User: Which surface of the target, a Knr4/Smi1-like domain-containing protein, does this nanobody cover?

Target: MNYSQVEQFIKENVEDDDFTGRISIEKINEIQESLNVKLPESYKWFLKNYGAGGIYGVDILGHGKVSPRVVTVTENYRNHYGLIDGIVVIEYVDEFSYCLDTNKMEGGECPVILWENQEDYGRTVADNFLYFFMEELEESKENWEEDEDWEDEE

Starting nanobody: EVQLQASGGGFVQPGGSLRLSCAASGSNFDAYNIGWFRQAPGKEREFVSAIRADIKGRSYYADSVKGRFTISRDNSKNTVYLQMNSLRAEDTATYYCAPYFPGPSTVPADYWGQGTQVTVSS

This is the structural model for those sequences.
Amino acid sequence: MNYSQVEQFIKENVEDDDFTGRISIEKINEIQESLNVKLPESYKWFLKNYGAGGIYGVDILGHGKVSPRVVTVTENYRNHYGLIDGIVVIEYVDEFSYCLDTNKMEGGECPVILWENQEDYGRTVADNFLYFFMEELEESKENWEEDEDWEDEE
Amino acid sequence: EVQLQASGGGFVQPGGSLRLSCAASGSNFDAYNIGWFRQAPGKEREFVSAIRADIKGRSYYADSVKGRFTISRDNSKNTVYLQMNSLRAEDTATYYCAPYFPGPSTVPADYWGQGTQVTVSS
């Protein structure tokens, strides 16, 4: 999986207001400073090109139109739910969250883990953000089409 | 961190309307999902409605209030509103607003403020 494949998927499926839009290197550096982490290259690519958001109900945290949601949510998790340093919350789904584990950075990338508000940080769901993001988009597209079929019935 | 205060409650006859406000102070209001919750005497607090911080501003409603209540937000005023129409006696409760995060299922205790009383009675 490479960036061009993900970019093409987005181009073919995106609608207005799916993403908040590109952010500057300065804003990415501010996110890293606020969270005291080094972010993986693929997640920085996402911030640079898309900011925050997704397609088919996917909502990747990043930088909102005004403020850096990824910082606010991650700090909230640290302050209220016991999230350890180095973990960055990038999406929350029902009863769990997907996070970057920057404590395991190698070669400019780190794993994406599933975290359920407990002391288990070993539930890896993807080796890096790019594969995670594409898998999320594809899976959510399938679910979105199923939900529309339901909405067409009484 | 954000601090939230609910207001706008009152006494109203069945079939009437009220608009509640959830005013925020502190920082980064636009990054918070905001939920409305209510508690009648002797009952547990229950979910009423929420509005997400995502760019589409998706809104959610408990089945008991769908079609009667509308949630909205105005980030320029750091405020979330709950428009309550066609009010019924069972809507009588103290209404609270709080940050809403779907992943962790609990709202931290220190986010619960005083709430605002809504009483629907003839």

Model: It covers a helical face running from Arg69 to Tyr81, the neighbouring strand residue Tyr92, and acidic loops carrying Asp17, Asp18, Asp59 and Asp94. Numbering is sequential along each chain, with no antibody scheme. Every structure and binding outcome here is computed, and none is measured.

User: Taking the best nanobody so far as the parent, what do the swaps D54H and D110Q do?

Model: The variant scores far below the parent, with no reliable docking. The binder's Asp54 in CDR2 sits against the target's like-charged Asp59, while its Asp110 in CDR3 only grazes the target's His80. Removing a repulsion would seem helpful, so these contacts don't explain the loss.

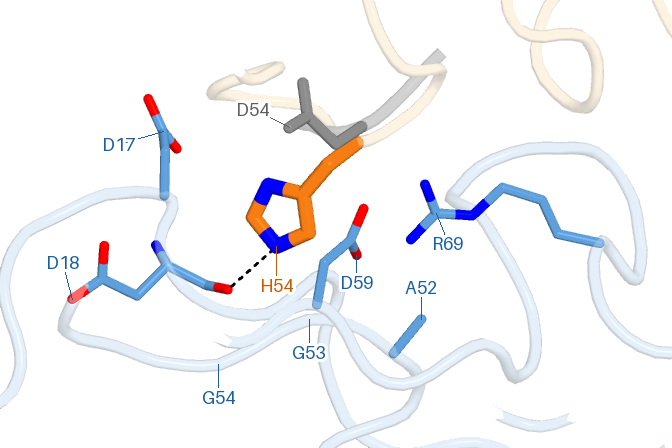
D54H near the target's Asp59 and Arg69, with the old side chain gray, the new one orange and target residues blue. The close-ups each come from a single predicted structure, whose polar contacts are dashed; only those that persist from model to model count as bonds in the text.

User: What about I55S in CDR2?

Model: It scores level with the parent, which stays. Isoleucine lies along the target's loop from Asp17 to Thr20, whereas serine hydrogen-bonds to the Asp17 backbone. That polar contact may make up for the lost packing.

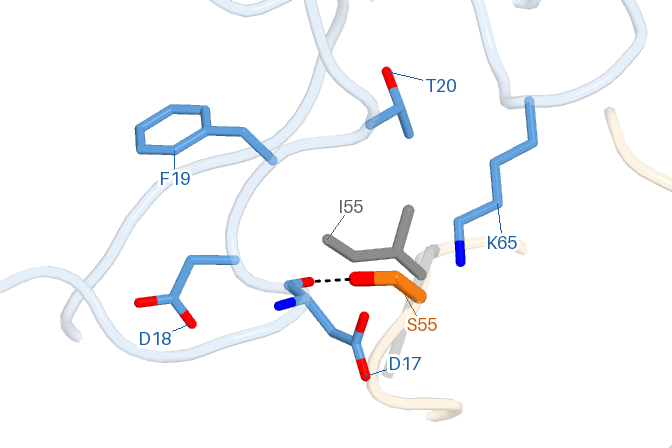
I55S beside the target's Asp17, Asp18, Phe19 and Thr20.

User: And A31E with Y111H?

Model: This is expected to be a much weaker binder, and its placement is uncertain. The binder's Ala31 in CDR1 nestles against the target's Arg69 and Thr72. Its Tyr111 in CDR3 hydrogen-bonds to the target's Asn76 and leans on His80. Glutamate could pair with arginine but may lack room, though either swap could be responsible.

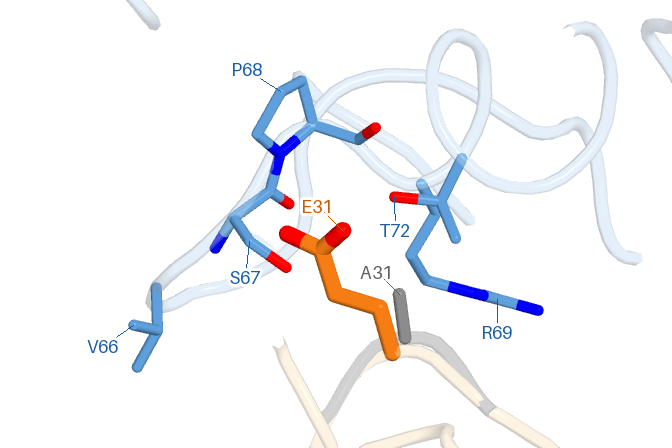
A31E laid onto the parent's pose, near the target's Ser67, Arg69 and Thr72.

User: How do Y32I and A53I fare?

Model: They score below the parent and yield no dependable pose. The binder's Tyr32 rests on the target's Thr72 and hydrogen-bonds to Asn76, a bond isoleucine's side chain cannot make. Ala53 in CDR2 just brushes the target's Arg69, so added bulk there might also interfere.

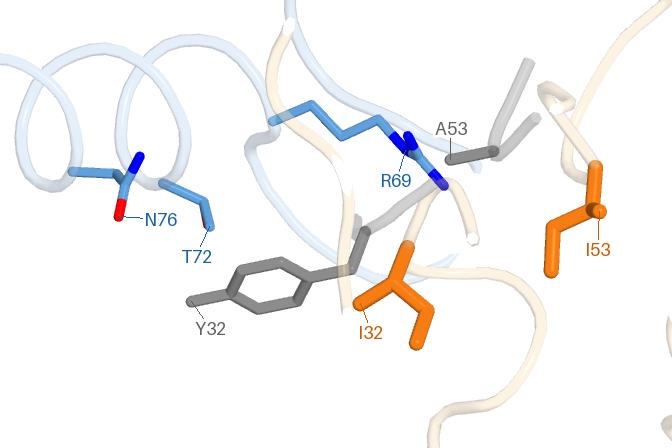
Y32I and A53I with the target's Arg69, Thr72 and Asn76.

User: What happens with N28T and I55G?

Model: A weaker binder is expected, with unresolved docking. The binder's Asn28 in CDR1 touches the target's Ser67 and hydrogen-bonds to Thr72, which the shorter threonine may not reach. Glycine at 55 offers neither isoleucine's packing nor serine's hydroxyl, and could loosen CDR2.

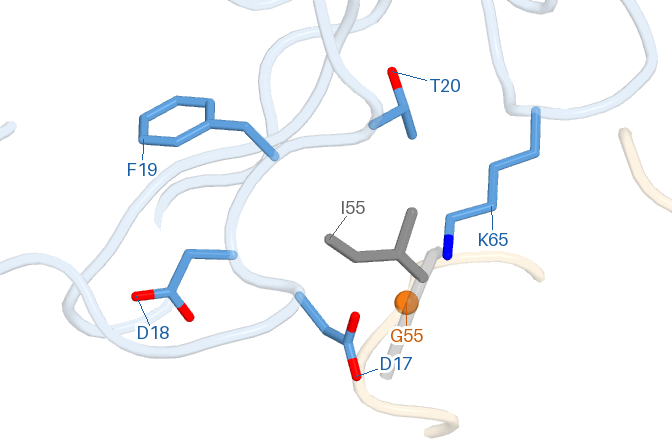
I55G next to the target's loop from Asp17 to Thr20.

User: Suppose the swaps are A31Q and Y111K?

Model: That variant scores well below the parent, without a trustworthy pose. Again a long side chain replaces the alanine facing the target's Arg69 and Thr72, while a flexible cation replaces the tyrosine beside Asn76 and His80. Crowding at 31 would fit both this variant and the glutamate one, but both also change 111.

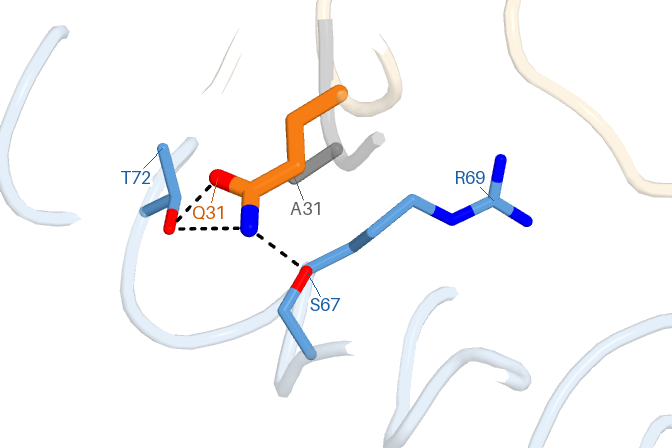
A31Q among the target's Ser67, Arg69 and Thr72.

User: What comes of N28G with D54M?

Model: Expected binding is about unchanged, so the parent is kept. Glycine gives up the hydrogen bond to the target's Thr72 and hardly meets it or Ser67. Methionine still lies against the target's Asp59, without the charge repulsion. The effects may cancel or both be small; either way, the binder's Asn28 and Asp54 look replaceable.

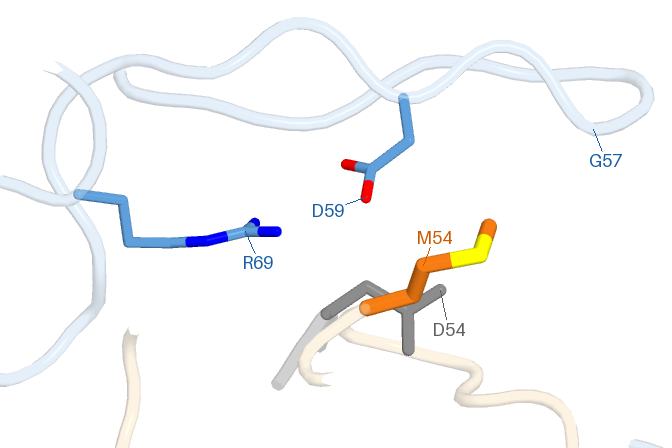
D54M with the target's Gly57, Asp59 and Arg69.

User: And D110H alone?

Model: It scores below the parent and cannot be placed reliably. The aspartate's glancing contact with the target's His80 doesn't account for that. It may instead help shape CDR3, which would also fit the earlier variant containing D110Q.

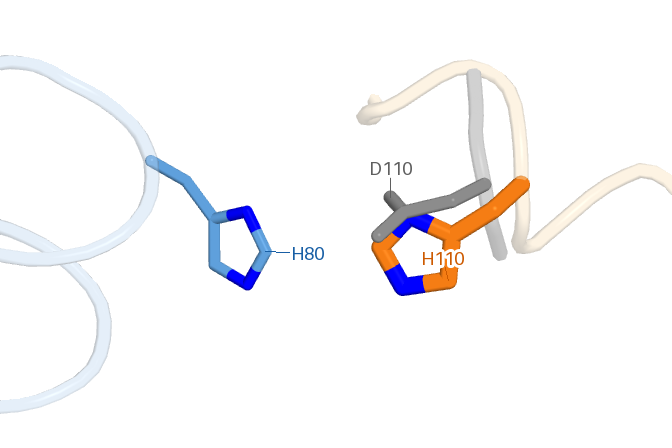
D110H near the target's His80.

User: How about R52F and F101L?

Model: The pair is expected to give a weaker binder, with no settled pose. The binder's Arg52 in CDR2 forms a salt bridge with the target's Asp59 and lies against Tyr92; phenylalanine cannot supply that charge. In CDR3, leucine offers less surface than Phe101, which covers the target's Asn76. Either loss could matter.

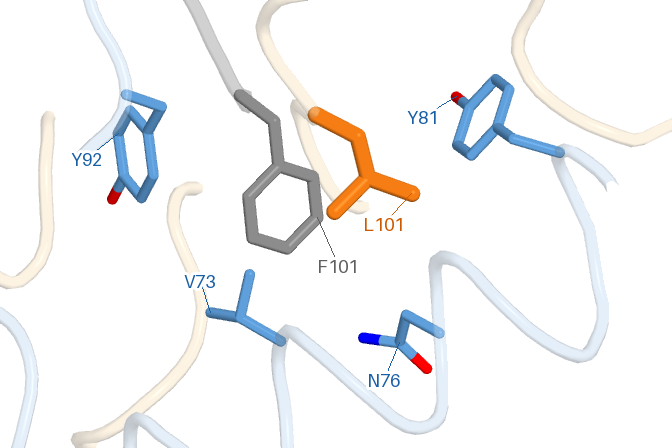
F101L facing the target's Val73, Asn76, Tyr81 and Tyr92.

User: What do D30S and Y32K do in CDR1?

Model: They score far below the parent, leaving the docking in doubt. The binder's Asp30 touches the target's Val66 and hydrogen-bonds to both the side chain and backbone of Ser67, which serine may be too short to reproduce. Lysine removes the ring lying on the target's Thr72. Together the swaps also make CDR1 more positive near the target's Arg69, a possible repulsion.

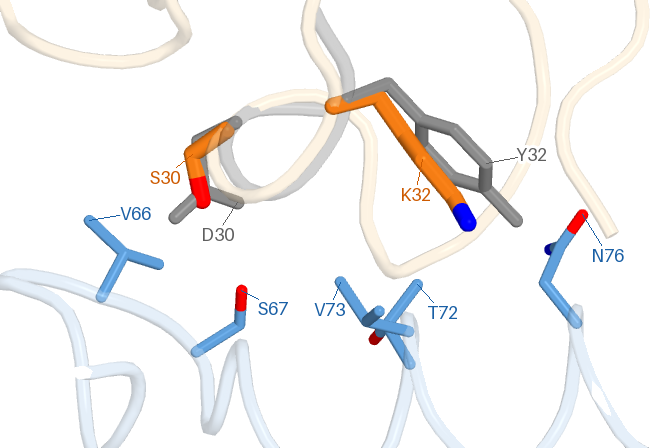
D30S and Y32K laid onto the parent's pose, by the target's Val66, Ser67, Thr72 and Asn76.

User: And Y32I paired with F101M?

Model: A much weaker binder is expected, and no convincing pose emerges. Both swaps remove rings that meet the target's Asn76. Every variant replacing the binder's Tyr32 has lost ground, suggesting that it matters, though it is never changed alone.

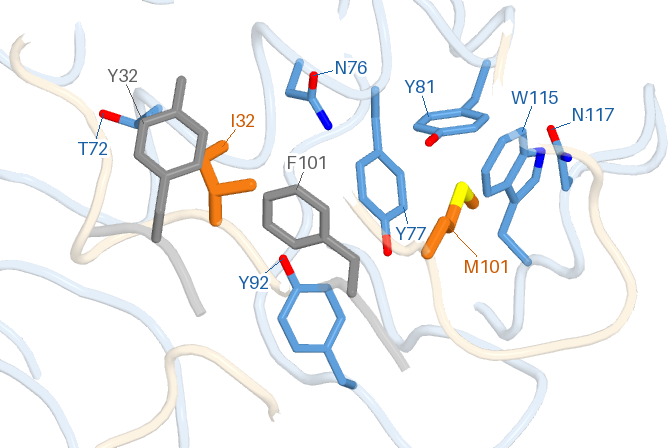
F101M and Y32I with the target's Thr72, Asn76, Tyr77, Tyr81 and Tyr92.

User: What about G103S and P108R in CDR3?

Model: This variant scores far below the parent, with unreliable placement. The binder's Gly103 makes a backbone hydrogen bond with the target's Asp94, and its Pro108 sits on the target's His80 and Tyr81. Glycine permits unusual backbone angles and proline restricts them, so either swap might reshape the loop.

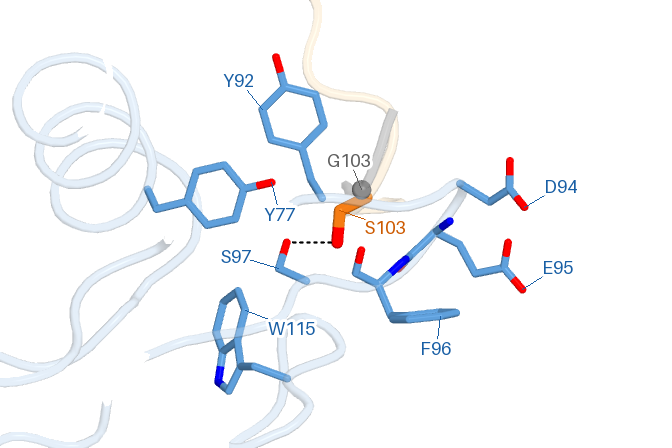
G103S near the target's Tyr77, Tyr92, Asp94 and Glu95.

User: How does K56I in CDR2 compare?

Model: It is expected to be a weaker binder, and its pose is uncertain. Lysine forms a salt bridge with the target's Asp18, which isoleucine cannot do. As this swap stands alone, it suggests that a positive charge is useful beside that acidic loop.

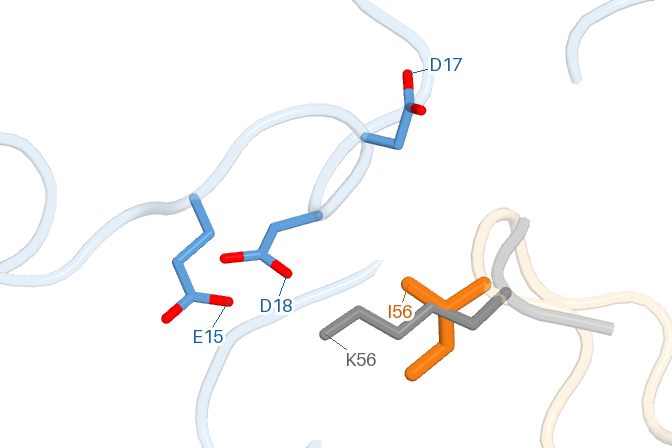
K56I by the target's Glu15, Asp17 and Asp18.

User: What happens with N33D and F101W?

Model: The variant scores above the parent and takes its place. Aspartate in CDR1 keeps asparagine's hydrogen bond to the target's Tyr92 and adds a salt bridge with Arg69. Tryptophan's larger ring reaches the target's Val73 as well as Asn76. The target's Arg69 now also meets the binder's Ala53 and nears its like-charged Arg52. Charge pairing and fuller packing are both plausible causes, and cannot be separated here.

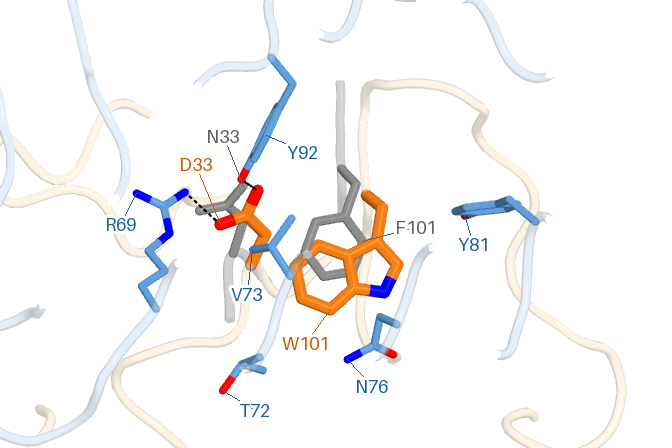
F101W and N33D with the target's Arg69, Val73, Asn76 and Tyr92.

User: On that parent, what do P104V and Y111L do?

Model: They are expected to make a stronger binder, and both carry forward. Valine touches the target's Tyr77, Tyr81 and Asn117, just as proline does. In this parent the binder's Tyr111 already lacks its bond to the target's Asn76, and leucine preserves the remaining contact with His80. The partners are unchanged, so they don't explain the gain, but a ring at 111 appears unnecessary here.

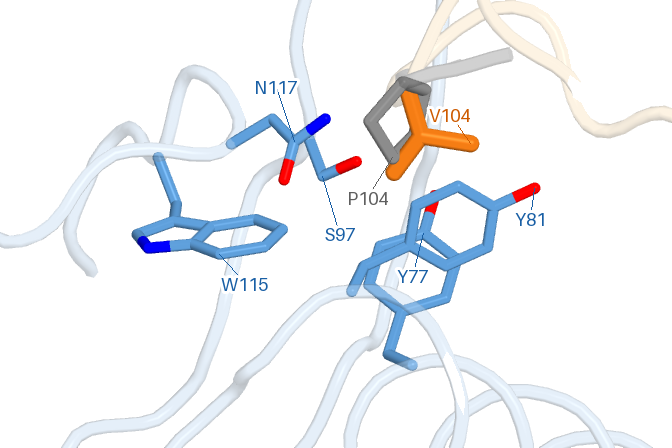
P104V among the target's Tyr77, Tyr81, Trp115 and Asn117.

User: And P102M in CDR3?

Model: It scores above the parent and becomes the new one. Proline lies against the target's Tyr92 and Asp94. Methionine keeps the Tyr92 contact and forms a backbone hydrogen bond with the target's Glu95, while the bond from the binder's Gly103 to Asp94 disappears. Unlike proline, methionine has a backbone NH and more freedom, which may let the loop settle better.

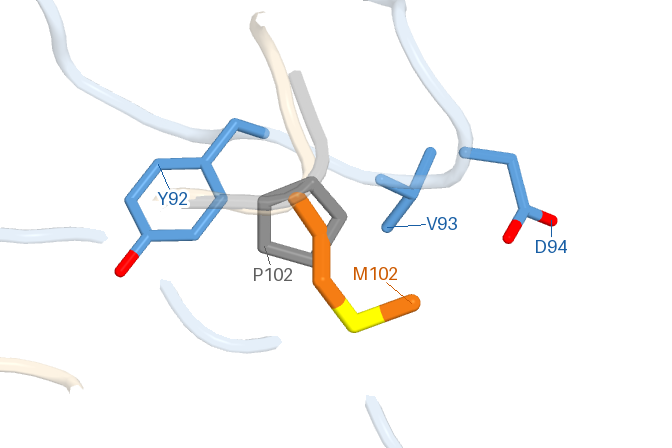
P102M alongside the target's Tyr92, Val93 and Asp94.

User: What about G103D with T106V?

Model: That is expected to be a much weaker binder than the parent. Where glycine only skims the target, aspartate hydrogen-bonds to its Tyr77 and Ser97 and presses against Tyr92, Glu95 and Phe96. Valine keeps threonine's backbone bond to the target's Tyr81, and the binder's Trp101 gains a hydrogen bond to Tyr92. However, the binder's Met102 and Ser105 lose their hold on the target's Glu95. Despite its new contacts, the aspartate may displace the loop or be costly to bury, although T106V could contribute.

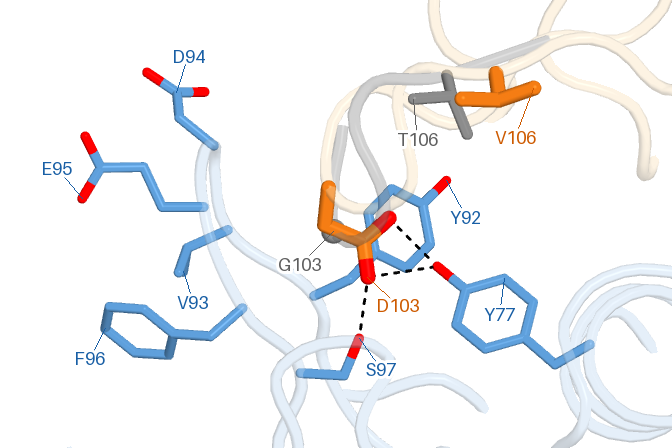
G103D and T106V, with the target's Tyr77, Tyr92, Glu95, Phe96 and Ser97.

User: Which design comes out best overall?

Model: The one carrying N33D, F101W, P102M, P104V and Y111L. It scores far above the starting nanobody, and its interface is predicted with confidence.

Final nanobody: EVQLQASGGGFVQPGGSLRLSCAASGSNFDAYDIGWFRQAPGKEREFVSAIRADIKGRSYYADSVKGRFTISRDNSKNTVYLQMNSLRAEDTATYYCAPYWMGVSTVPADLWGQGTQVTVSS

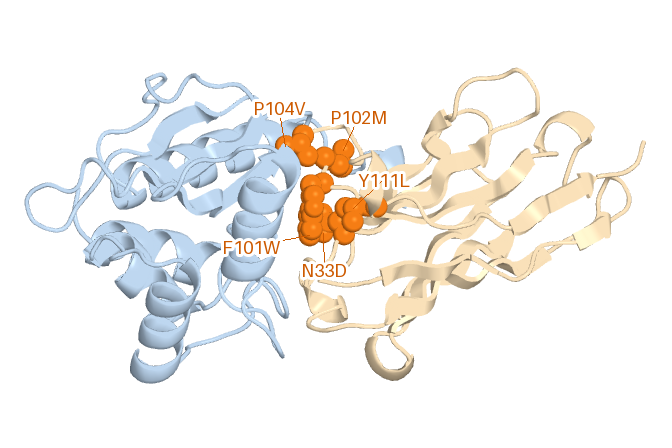
The whole final complex, with the target pale blue, the binder pale orange and side chains that differ from the start as orange spheres.

User: So what does this target want from a binder?

Model: The predictions favor hydrophobic CDR3 side chains over the target's helix and tyrosines. The binder's Trp101 spans the target's Val73, Asn76, Tyr77, Tyr81 and Tyr92, supported by Met102 on Tyr92, Val104 on Tyr77 and Tyr81, and Pro108 and Leu111 on His80. Of the retained swaps, only P102M shows its benefit alone.

Around that core, they favor matched polar partners: the binder's Asp30 with the target's Ser67, Tyr32 with Asn76, Asp33 with Arg69, Arg52 with Asp59, and Lys56 with Asp18. Binder positions 28, 54 and 55 tolerate some substitutions.

The clearest changes to avoid are K56I and D110H, each unfavorable alone. Paired swaps also argue, less directly, for keeping the binder's Ala31 small, glycine at 103, and aromatic rings at 32 and 101.